Engineer: The target is the N-terminal domain of a resolvase from Actinomycetes: MDNAIIYARSAGNSEQQVKRQRKLCRSYLREVGLTEVGFVAEYGHPGRGLSVVVNAAASKGATEVIICDLSRLGRTSLVNLKNSNLLEEAGLTIHVAAGIVSGPVTDDDIRDKMLLFAETDLNTLYGDDVTER

The starting design is a 79-residue minibinder: MSERLVRYLNQIAFNYGLDVIREGLDLNELKEVLEEHKRHLSPEEFREFIRKYGPIHLEEARKVGKEEEVREILEEVLR

The predicted pose of the binder on its target:
Amino acid sequence: MDNAIIYARSAGNSEQQVKRQRKLCRSYLREVGLTEVGFVAEYGHPGRGLSVVVNAAASKGATEVIICDLSRLGRTSLVNLKNSNLLEEAGLTIHVAAGIVSGPVTDDDIRDKMLLFAETDLNTLYGDDVTER
Amino acid sequence: MSERLVRYLNQIAFNYGLDVIREGLDLNELKEVLEEHKRHLSPEEFREFIRKYGPIHLEEARKVGKEEEVREILEEVLR
Repeated sequence: MDNAIIYARSAGNSEQQVKRQRKLCRSYLREVGLTEVGFVAEYGHPGRGLSVVVNAAASKGATEVIICDLSRLGRTSLVNLKNSNLLEEAGLTIHVAAGIVSGPVTDDDIRDKMLLFAETDLNTLYGDDVTER
Repeated sequence: MSERLVRYLNQIAFNYGLDVIREGLDLNELKEVLEEHKRHLSPEEFREFIRKYGPIHLEEARKVGKEEEVREILEEVLR
């Protein structure tokens, strides 16, 4: 039985949204058989709260981090990739509890994001002629 | 683009849009997120995103009295 940290975030300083996210993440944890050993709430942009998650995971022996949906890690693809990498480099498996797709975020998902950003950079440097779609 | 990546990106844009509407954030943030999402997708992929999830954004907007404003944003990004 693996230990998990729940990470919740509200951009609008909503305690109600954070409580709702924790509730959804707890339902997910029960379904997949993970144990909640910590809860981190962040208000505003994702940042220091993710460092708190990493530190809590190390101190409490957690290998899993649960978020309600992927937008918790950022509103843009670049920020989301950065934060996903931060958590995974710390040895944590990221789980999405509720959203279009629930379950663990795989290495293939991260690789696909990296390929998207490489393509976007080419569009920025060389214009639409290279990858227009 | 891989189907998994499209679903990943859709989840970010869809759920952030719900937050903007439900939490009463500046609706210009919804427009910005949708425009950014549009830049990452093909026109067909973006139209399918709006077809599937736009009605949900509109329903949430109706609950908070902002349906017309959100409708205008959705129409604008589809141009």

How does it sit?

Analyst: Every structure and every change in binding here comes from computation, not measurement. The binder's first helix makes most of the contacts. Its Tyr8, Gln11 and Ile12 gather around target Leu70, Phe14 rests on target Ile100, Asp19 pairs with target Arg72, and Glu23 reaches the target's Ser10 to Gln17 stretch. From the second helix, Glu29 and Glu32 form salt bridges with target Arg75.

Engineer: What does N10S do?

Analyst: It is predicted to bind better and becomes the baseline. Asparagine and serine alike only graze target Ile100 from the first helix, and binder Leu9 loses its contact with target Leu116, so the contacts don't explain the gain.

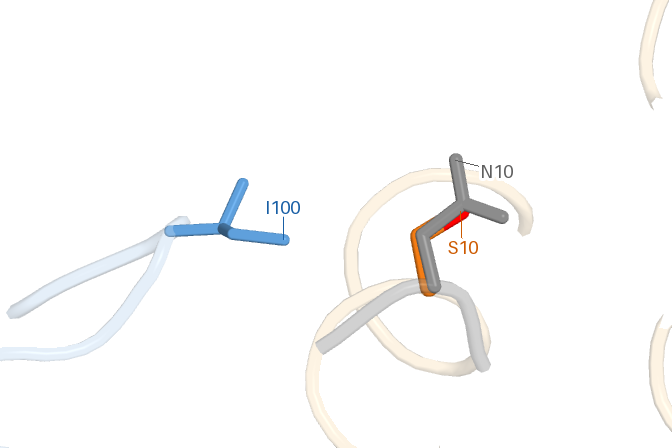
N10S beside target Ile100, with the old side chain gray, the new one orange and target residues blue. These views use one predicted model apiece and draw its polar contacts as dashes; some don't hold up in repeat predictions, and the text doesn't count them.

Engineer: And E23Q/E36D?

Analyst: The modelled interaction gets stronger, and both mutations carry forward. Binder Gln23 keeps the glutamate's hydrogen bonds to target Ser10, Gln17 and the Gly12 backbone, but drops the one to Ala11. On the second helix, Asp36 meets target Thr76 and Ser77 as Glu36 does. Binder Val33 gains packing against target Arg75, but no clear cause emerges.

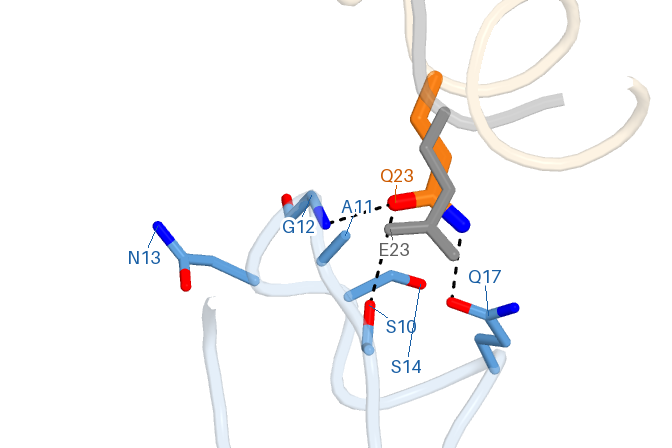
E23Q with target Ser10, Ala11, Gly12 and Gln17.

Engineer: How does R4L/L5F/S10P fare?

Analyst: It is predicted to bind far worse, with no reliable placement on the target. In the baseline, binder Arg4 pairs with target Asp109, and Leu5 lies against target Asp112 and Lys113. Removing that charge, adding bulk or putting a helix-disrupting proline at position 10 could each be responsible.

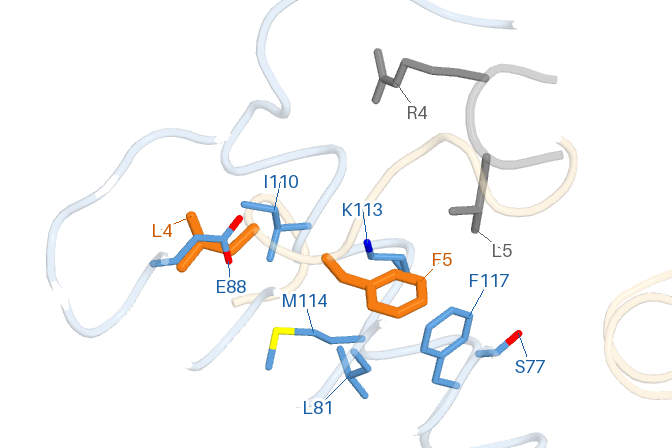
R4L and L5F overlaid on the earlier pose, near target Ile110, Lys113 and Phe117.

Engineer: What about Q11D?

Analyst: Predicted binding is improved, making this the baseline. Binder Gln11 hydrogen-bonds to the backbone of target Leu70; Asp11 keeps that bond and adds the backbones of Ile100 and Val101. A short carboxylate is well suited to accepting bonds from backbone NH groups, which may outweigh repulsion from nearby target Asp69.

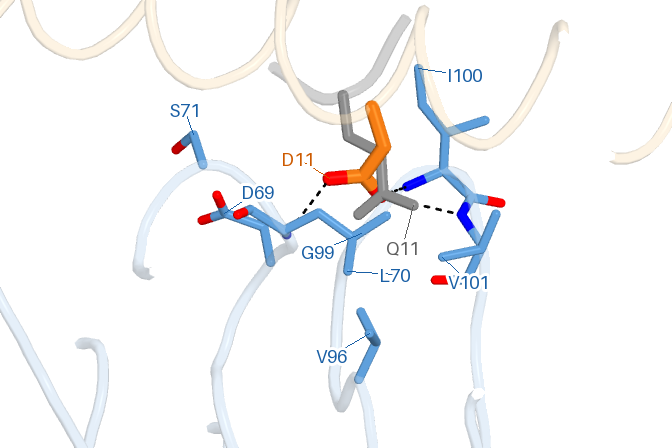
Q11D among target Asp69, Leu70, Ile100 and Val101.

Engineer: And D11V at the same position?

Analyst: The candidate underperforms badly in silico and has no dependable binding pose. Valine's side chain cannot hydrogen-bond, so it probably leaves the target backbone around Leu70, Ile100 and Val101 without a polar partner. Binder Asp11 stays.

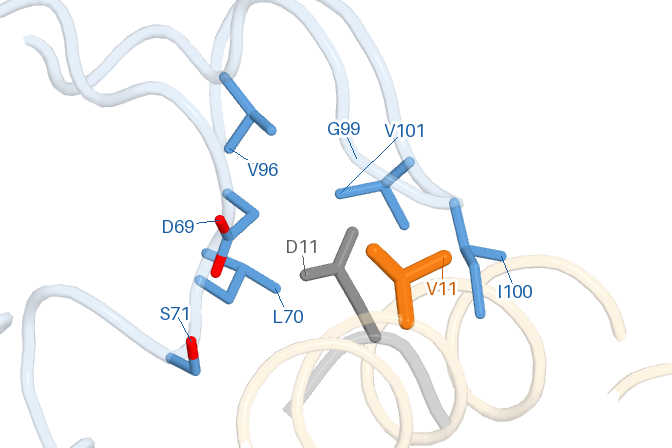
D11V superimposed on the earlier pose, with target Leu70, Ile100 and Val101.

Engineer: What happens with S10K/Q23N/H40E?

Analyst: Predicted binding is greatly reduced. Binder Asn23, shorter than glutamine, keeps the hydrogen bond to target Gln17 but loses those to Ser10 and the Gly12 backbone. Binder Lys10 still only brushes target Ile100, and Glu40 gains a bond to target Ser77. Lost reach at position 23 is a plausible cause, though it isn't isolated.

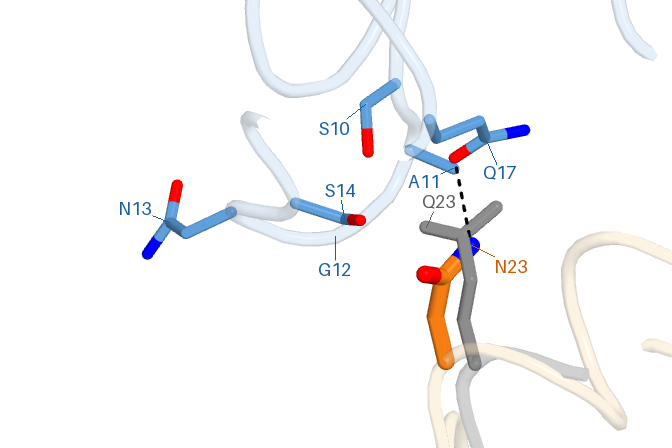
Q23N with target Ser10, Gly12 and Gln17.

Engineer: How about L5A/N15A/Q23D?

Analyst: That is predicted to weaken binding. Binder Ala5 gives up leucine's packing on target Asp112 and Lys113, while Ala15 still touches target Asp69. Binder Asp23 bonds to target Ser10 and Gln17 but misses the Gly12 backbone, and Asp11 loses its bond to target Val101. Several small losses may be adding up.

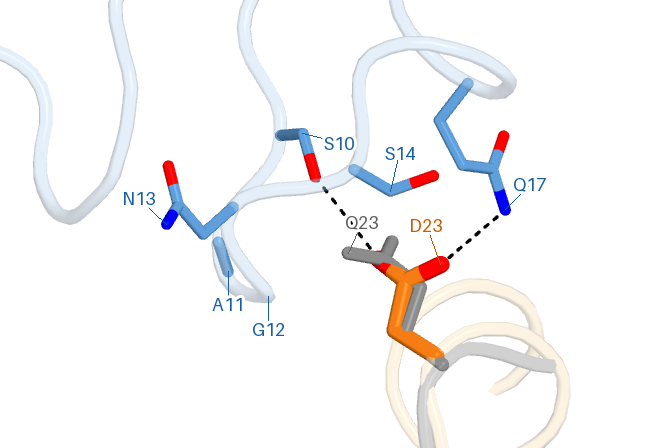
Q23D with target Ser10, Gly12 and Gln17.

Engineer: And R7Q/D11E/E29S?

Analyst: The modelled interaction gets much weaker. Binder Glu11 still sits against target Leu70, Gly99 and Ile100, but all of aspartate's backbone hydrogen bonds vanish, suggesting that the same charge on a longer side chain fits poorly. Binder Ser29 also trades a salt bridge to target Arg75 for a hydrogen bond, while Gln7 stays on target Ile100. The loss may be shared.

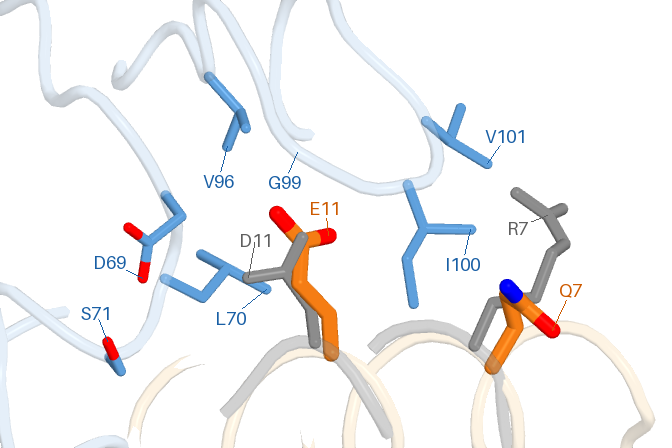
D11E and R7Q near target Leu70, Gly99, Ile100 and Val101.

Engineer: What does Q23E/D36T give?

Analyst: It outperforms the baseline in silico and replaces it. The restored binder Glu23 exchanges a hydrogen bond to target Gln17 for one to the Ala11 backbone, and adds packing on Ser14 and Gln17. Binder Asp36 only skims target Ser77, and Thr36 has no lasting contact. Glutamate and glutamine at 23 each appear in an improved candidate alongside a change at 36, so neither can be declared preferable.

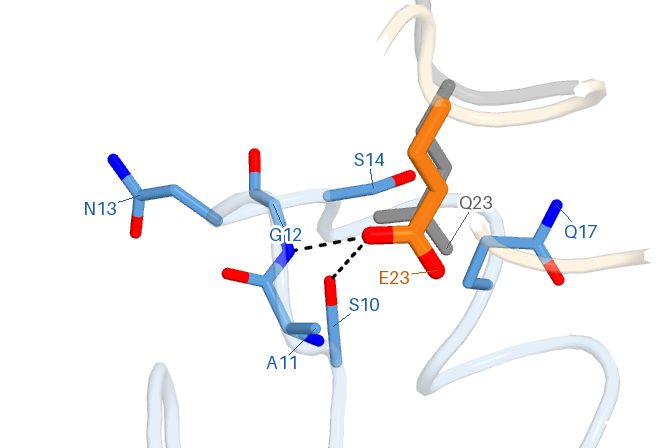
Q23E with target Ser10, Ala11, Gly12, Ser14 and Gln17.

Engineer: What about Y8D/F14W?

Analyst: This pair is predicted to bind worse. Binder Tyr8 covers target Leu70, Val101 and Val105; Asp8 keeps only Leu70 and brings a negative charge close to target Asp109. Binder Trp14 rests on target Ile100 as phenylalanine does, so stripping the ring from that hydrophobic patch is the likelier cause.

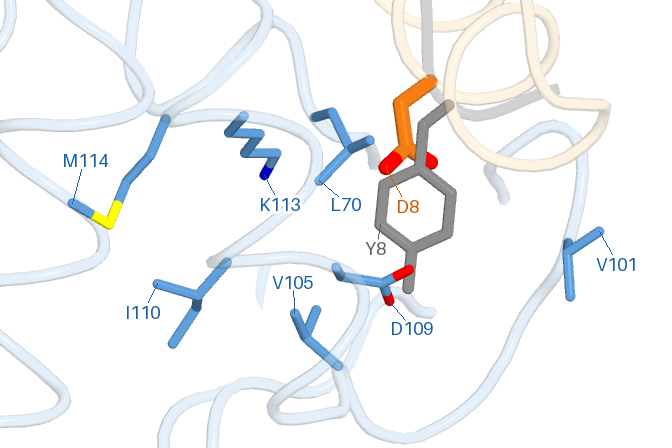
Y8D with target Leu70, Val101, Val105 and Asp109.

Engineer: And D11I?

Analyst: Predicted binding is sharply reduced, and no convincing complex forms. Like valine, isoleucine is branched and nonpolar. Its extra bulk apparently cannot replace binder Asp11's hydrogen bonds to the target backbone, despite the hydrophobic side chains nearby.

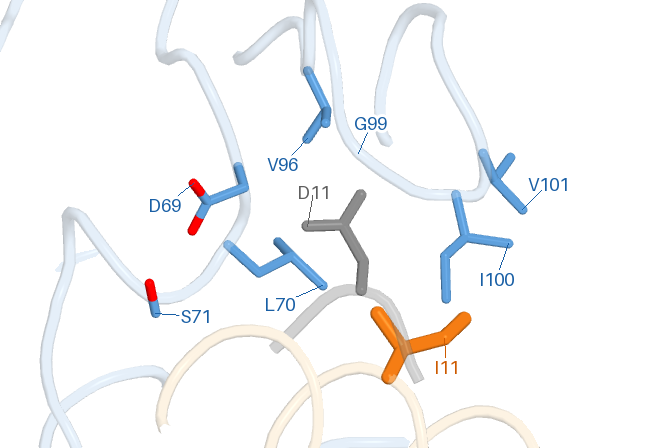
D11I laid over the earlier pose, with target Leu70, Ile100 and Val101.

Engineer: How does I12L do?

Analyst: It is predicted to weaken binding greatly. Binder Ile12 nestles against target Leu70, Arg75 and Asn80; leucine keeps Leu70 and Asn80 but touches Ser71 instead of Arg75. The two side chains are the same size, so this site seems sensitive to where the branch lies.

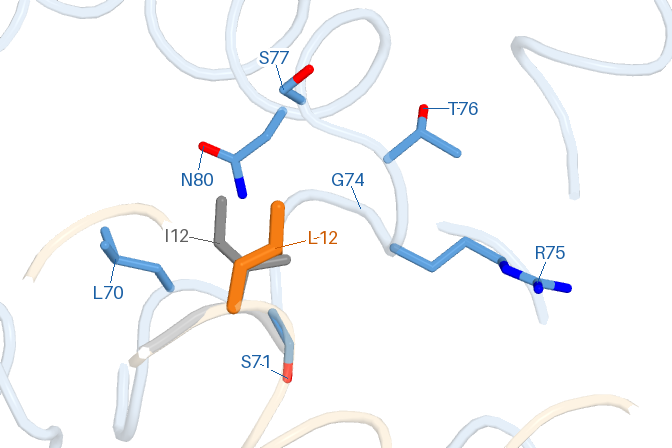
I12L among target Leu70, Ser71, Arg75 and Asn80.

Engineer: What does R7K change?

Analyst: Predicted binding is essentially unchanged, so the baseline stands. Binder Lys7 keeps arginine's packing on target Ile100 but loses the hydrogen bond to its backbone, which suggests that bond contributes little.

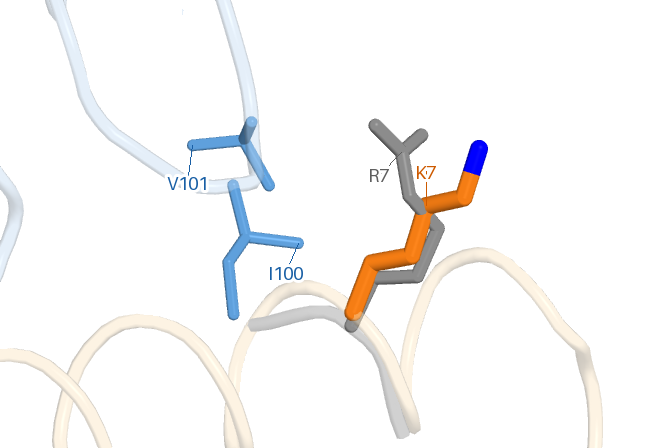
R7K beside target Ile100 and Val101.

Engineer: And R7A/F14H/E23K?

Analyst: The candidate underperforms in silico. Binder Lys23 bonds to target Ser14 but forfeits glutamate's bonds to Ser10 and the Ala11 and Gly12 backbone, plausibly because lysine donates hydrogen bonds where an acceptor is needed. Binder Ala7 has little contact left with target Ile100, while His14 stays against it with a more polar ring. Any of these could contribute.

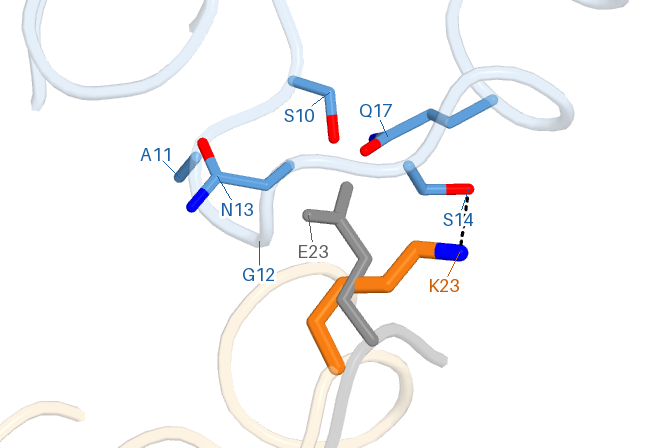
E23K with target Ser10, Ala11, Gly12 and Ser14.

Engineer: What about F14N/D19N/E23R?

Analyst: It is predicted to bind much worse, with no settled position on the target. The mutations remove the binder's ring on target Ile100, the charge that pairs with target Arg72, and the acceptor facing the target's Ala11 and Gly12. Their separate effects can't be told apart.

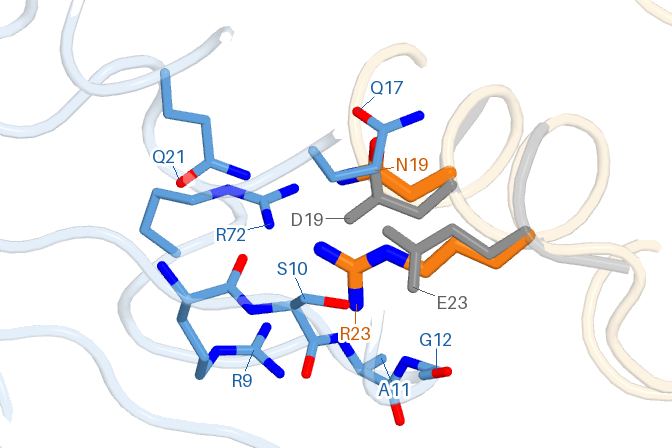
E23R and D19N placed on the earlier pose, near target Arg9, Ser10, Gly12 and Arg72.

Engineer: How does L5V/R39Y fare?

Analyst: The modelled interaction is about as strong as before, and neither mutation is kept. Binder Val5 touches target Lys113 as leucine does. On the second helix, Tyr39 reaches target Thr120, Thr124 and Leu125, where Arg39 has no steady partner, yet the added contact brings no net predicted gain.

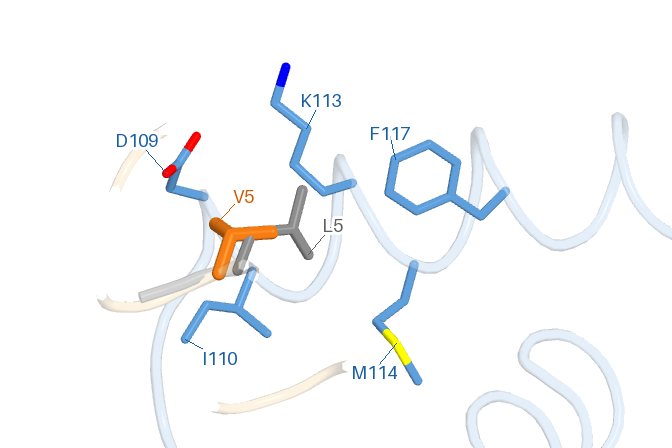
L5V near target Ile110, Lys113 and Phe117.

Engineer: And N28K?

Analyst: Predicted binding stays about level, as might be expected for a second-helix position where neither side chain stays in touch with the target. Binder Asn28 remains.

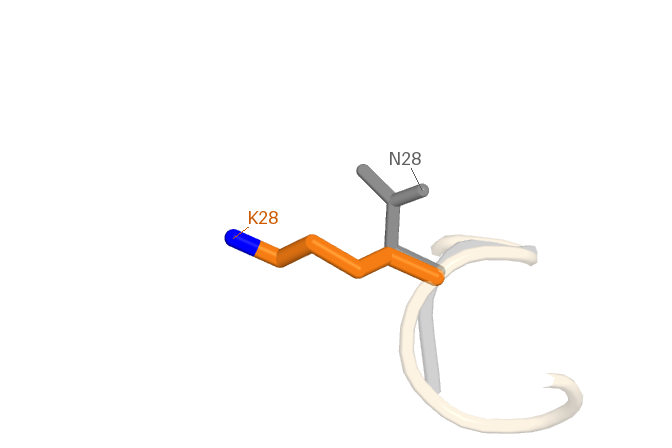
N28K, with no target residue close enough to draw.

Engineer: What does L25A do?

Analyst: The modelled interaction gets weaker. Leu25, in the loop between the binder's first two helices, lightly touches target Ala11 and Gly12, and alanine loses that contact. Leucine might also support the loop's shape near binder Glu23, though the contacts don't show this.

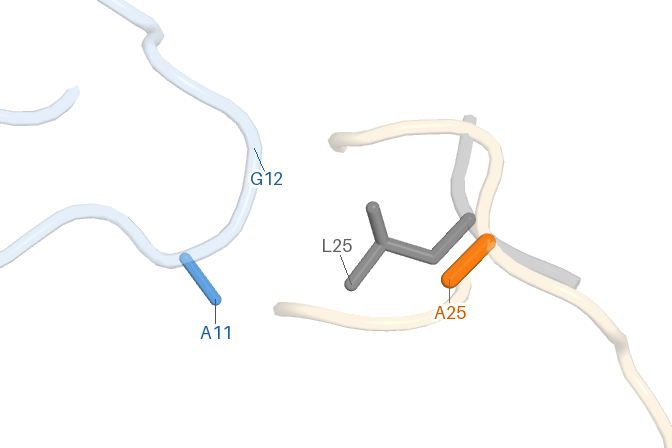
L25A near target Ala11 and Gly12.

Engineer: And R7K/D19E/T36E?

Analyst: This is predicted to strengthen binding, and it becomes the baseline. Binder Asp19 pairs only with target Arg72; the longer Glu19 bridges both Arg9 and Arg72 and bonds to the Ala11 backbone. Binder Lys7 again loses the bond to target Ile100, and Glu36 lands near the like-charged target Asp121. Binder Leu25 and His40 gain packing on target Ala11 and Asp121, respectively. Since R7K alone is neutral, D19E looks the likeliest contributor, although T36E isn't ruled out.

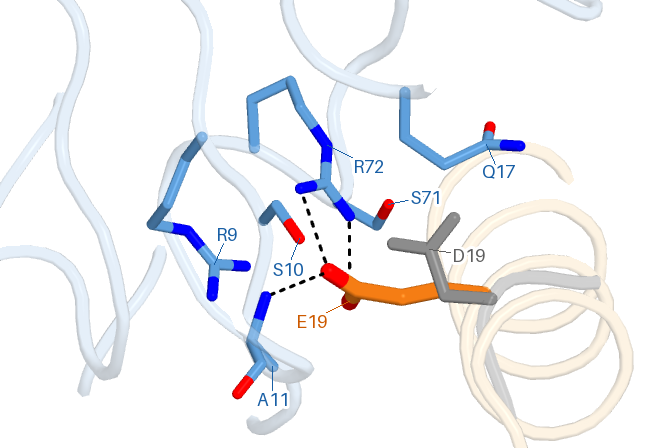
D19E with target Arg9, Ala11 and Arg72.

Engineer: Where does that leave the design?

Analyst: That candidate is the best overall. It differs from the start by R7K/N10S/Q11D/D19E, has a confidently modelled interface and is predicted to bind far better. Its sequence is: MSERLVKYLSDIAFNYGLEVIREGLDLNELKEVLEEHKRHLSPEEFREFIRKYGPIHLEEARKVGKEEEVREILEEVLR

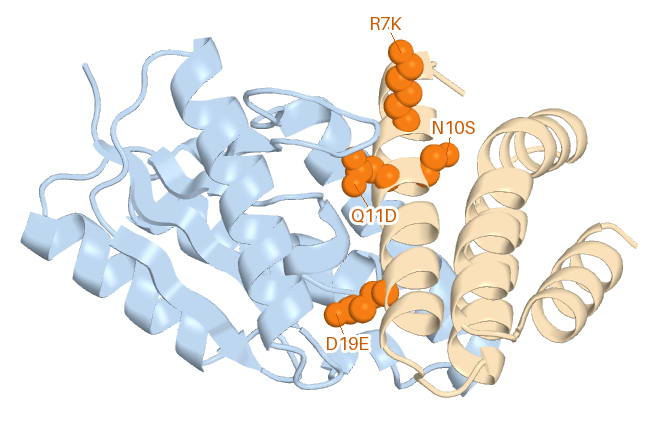
The whole final complex, with the target pale blue, the binder pale orange and side chains that differ from the start as orange spheres.

Engineer: So what does this target want from a binder?

Analyst: The predictions favor a first helix with precisely fitted side chains. The clearest evidence is at binder positions 11 and 12: aspartate to engage the backbone of target Leu70, Ile100 and Val101, and isoleucine to fit between target Leu70, Arg75 and Asn80. Binder Leu25 is also worth keeping in the loop.

Less directly, from combined mutations, they favor an aromatic ring at binder position 8 over the target's hydrophobic patch, glutamate at 19 to reach target Arg9 and Arg72, and glutamate or glutamine at 23 to accept hydrogen bonds around target Ser10 to Gly12. Binder Phe14 on target Ile100, and Glu29 and Glu32 on target Arg75, persist from start to finish, though none is changed alone. There is some freedom at binder positions 7 and 28.

The predictions argue most firmly against valine or isoleucine at binder position 11 and leucine at 12. More tentatively, they disfavor glutamate at 11, an acid at 8, proline within the first helix, and shorter or positively charged side chains at 23.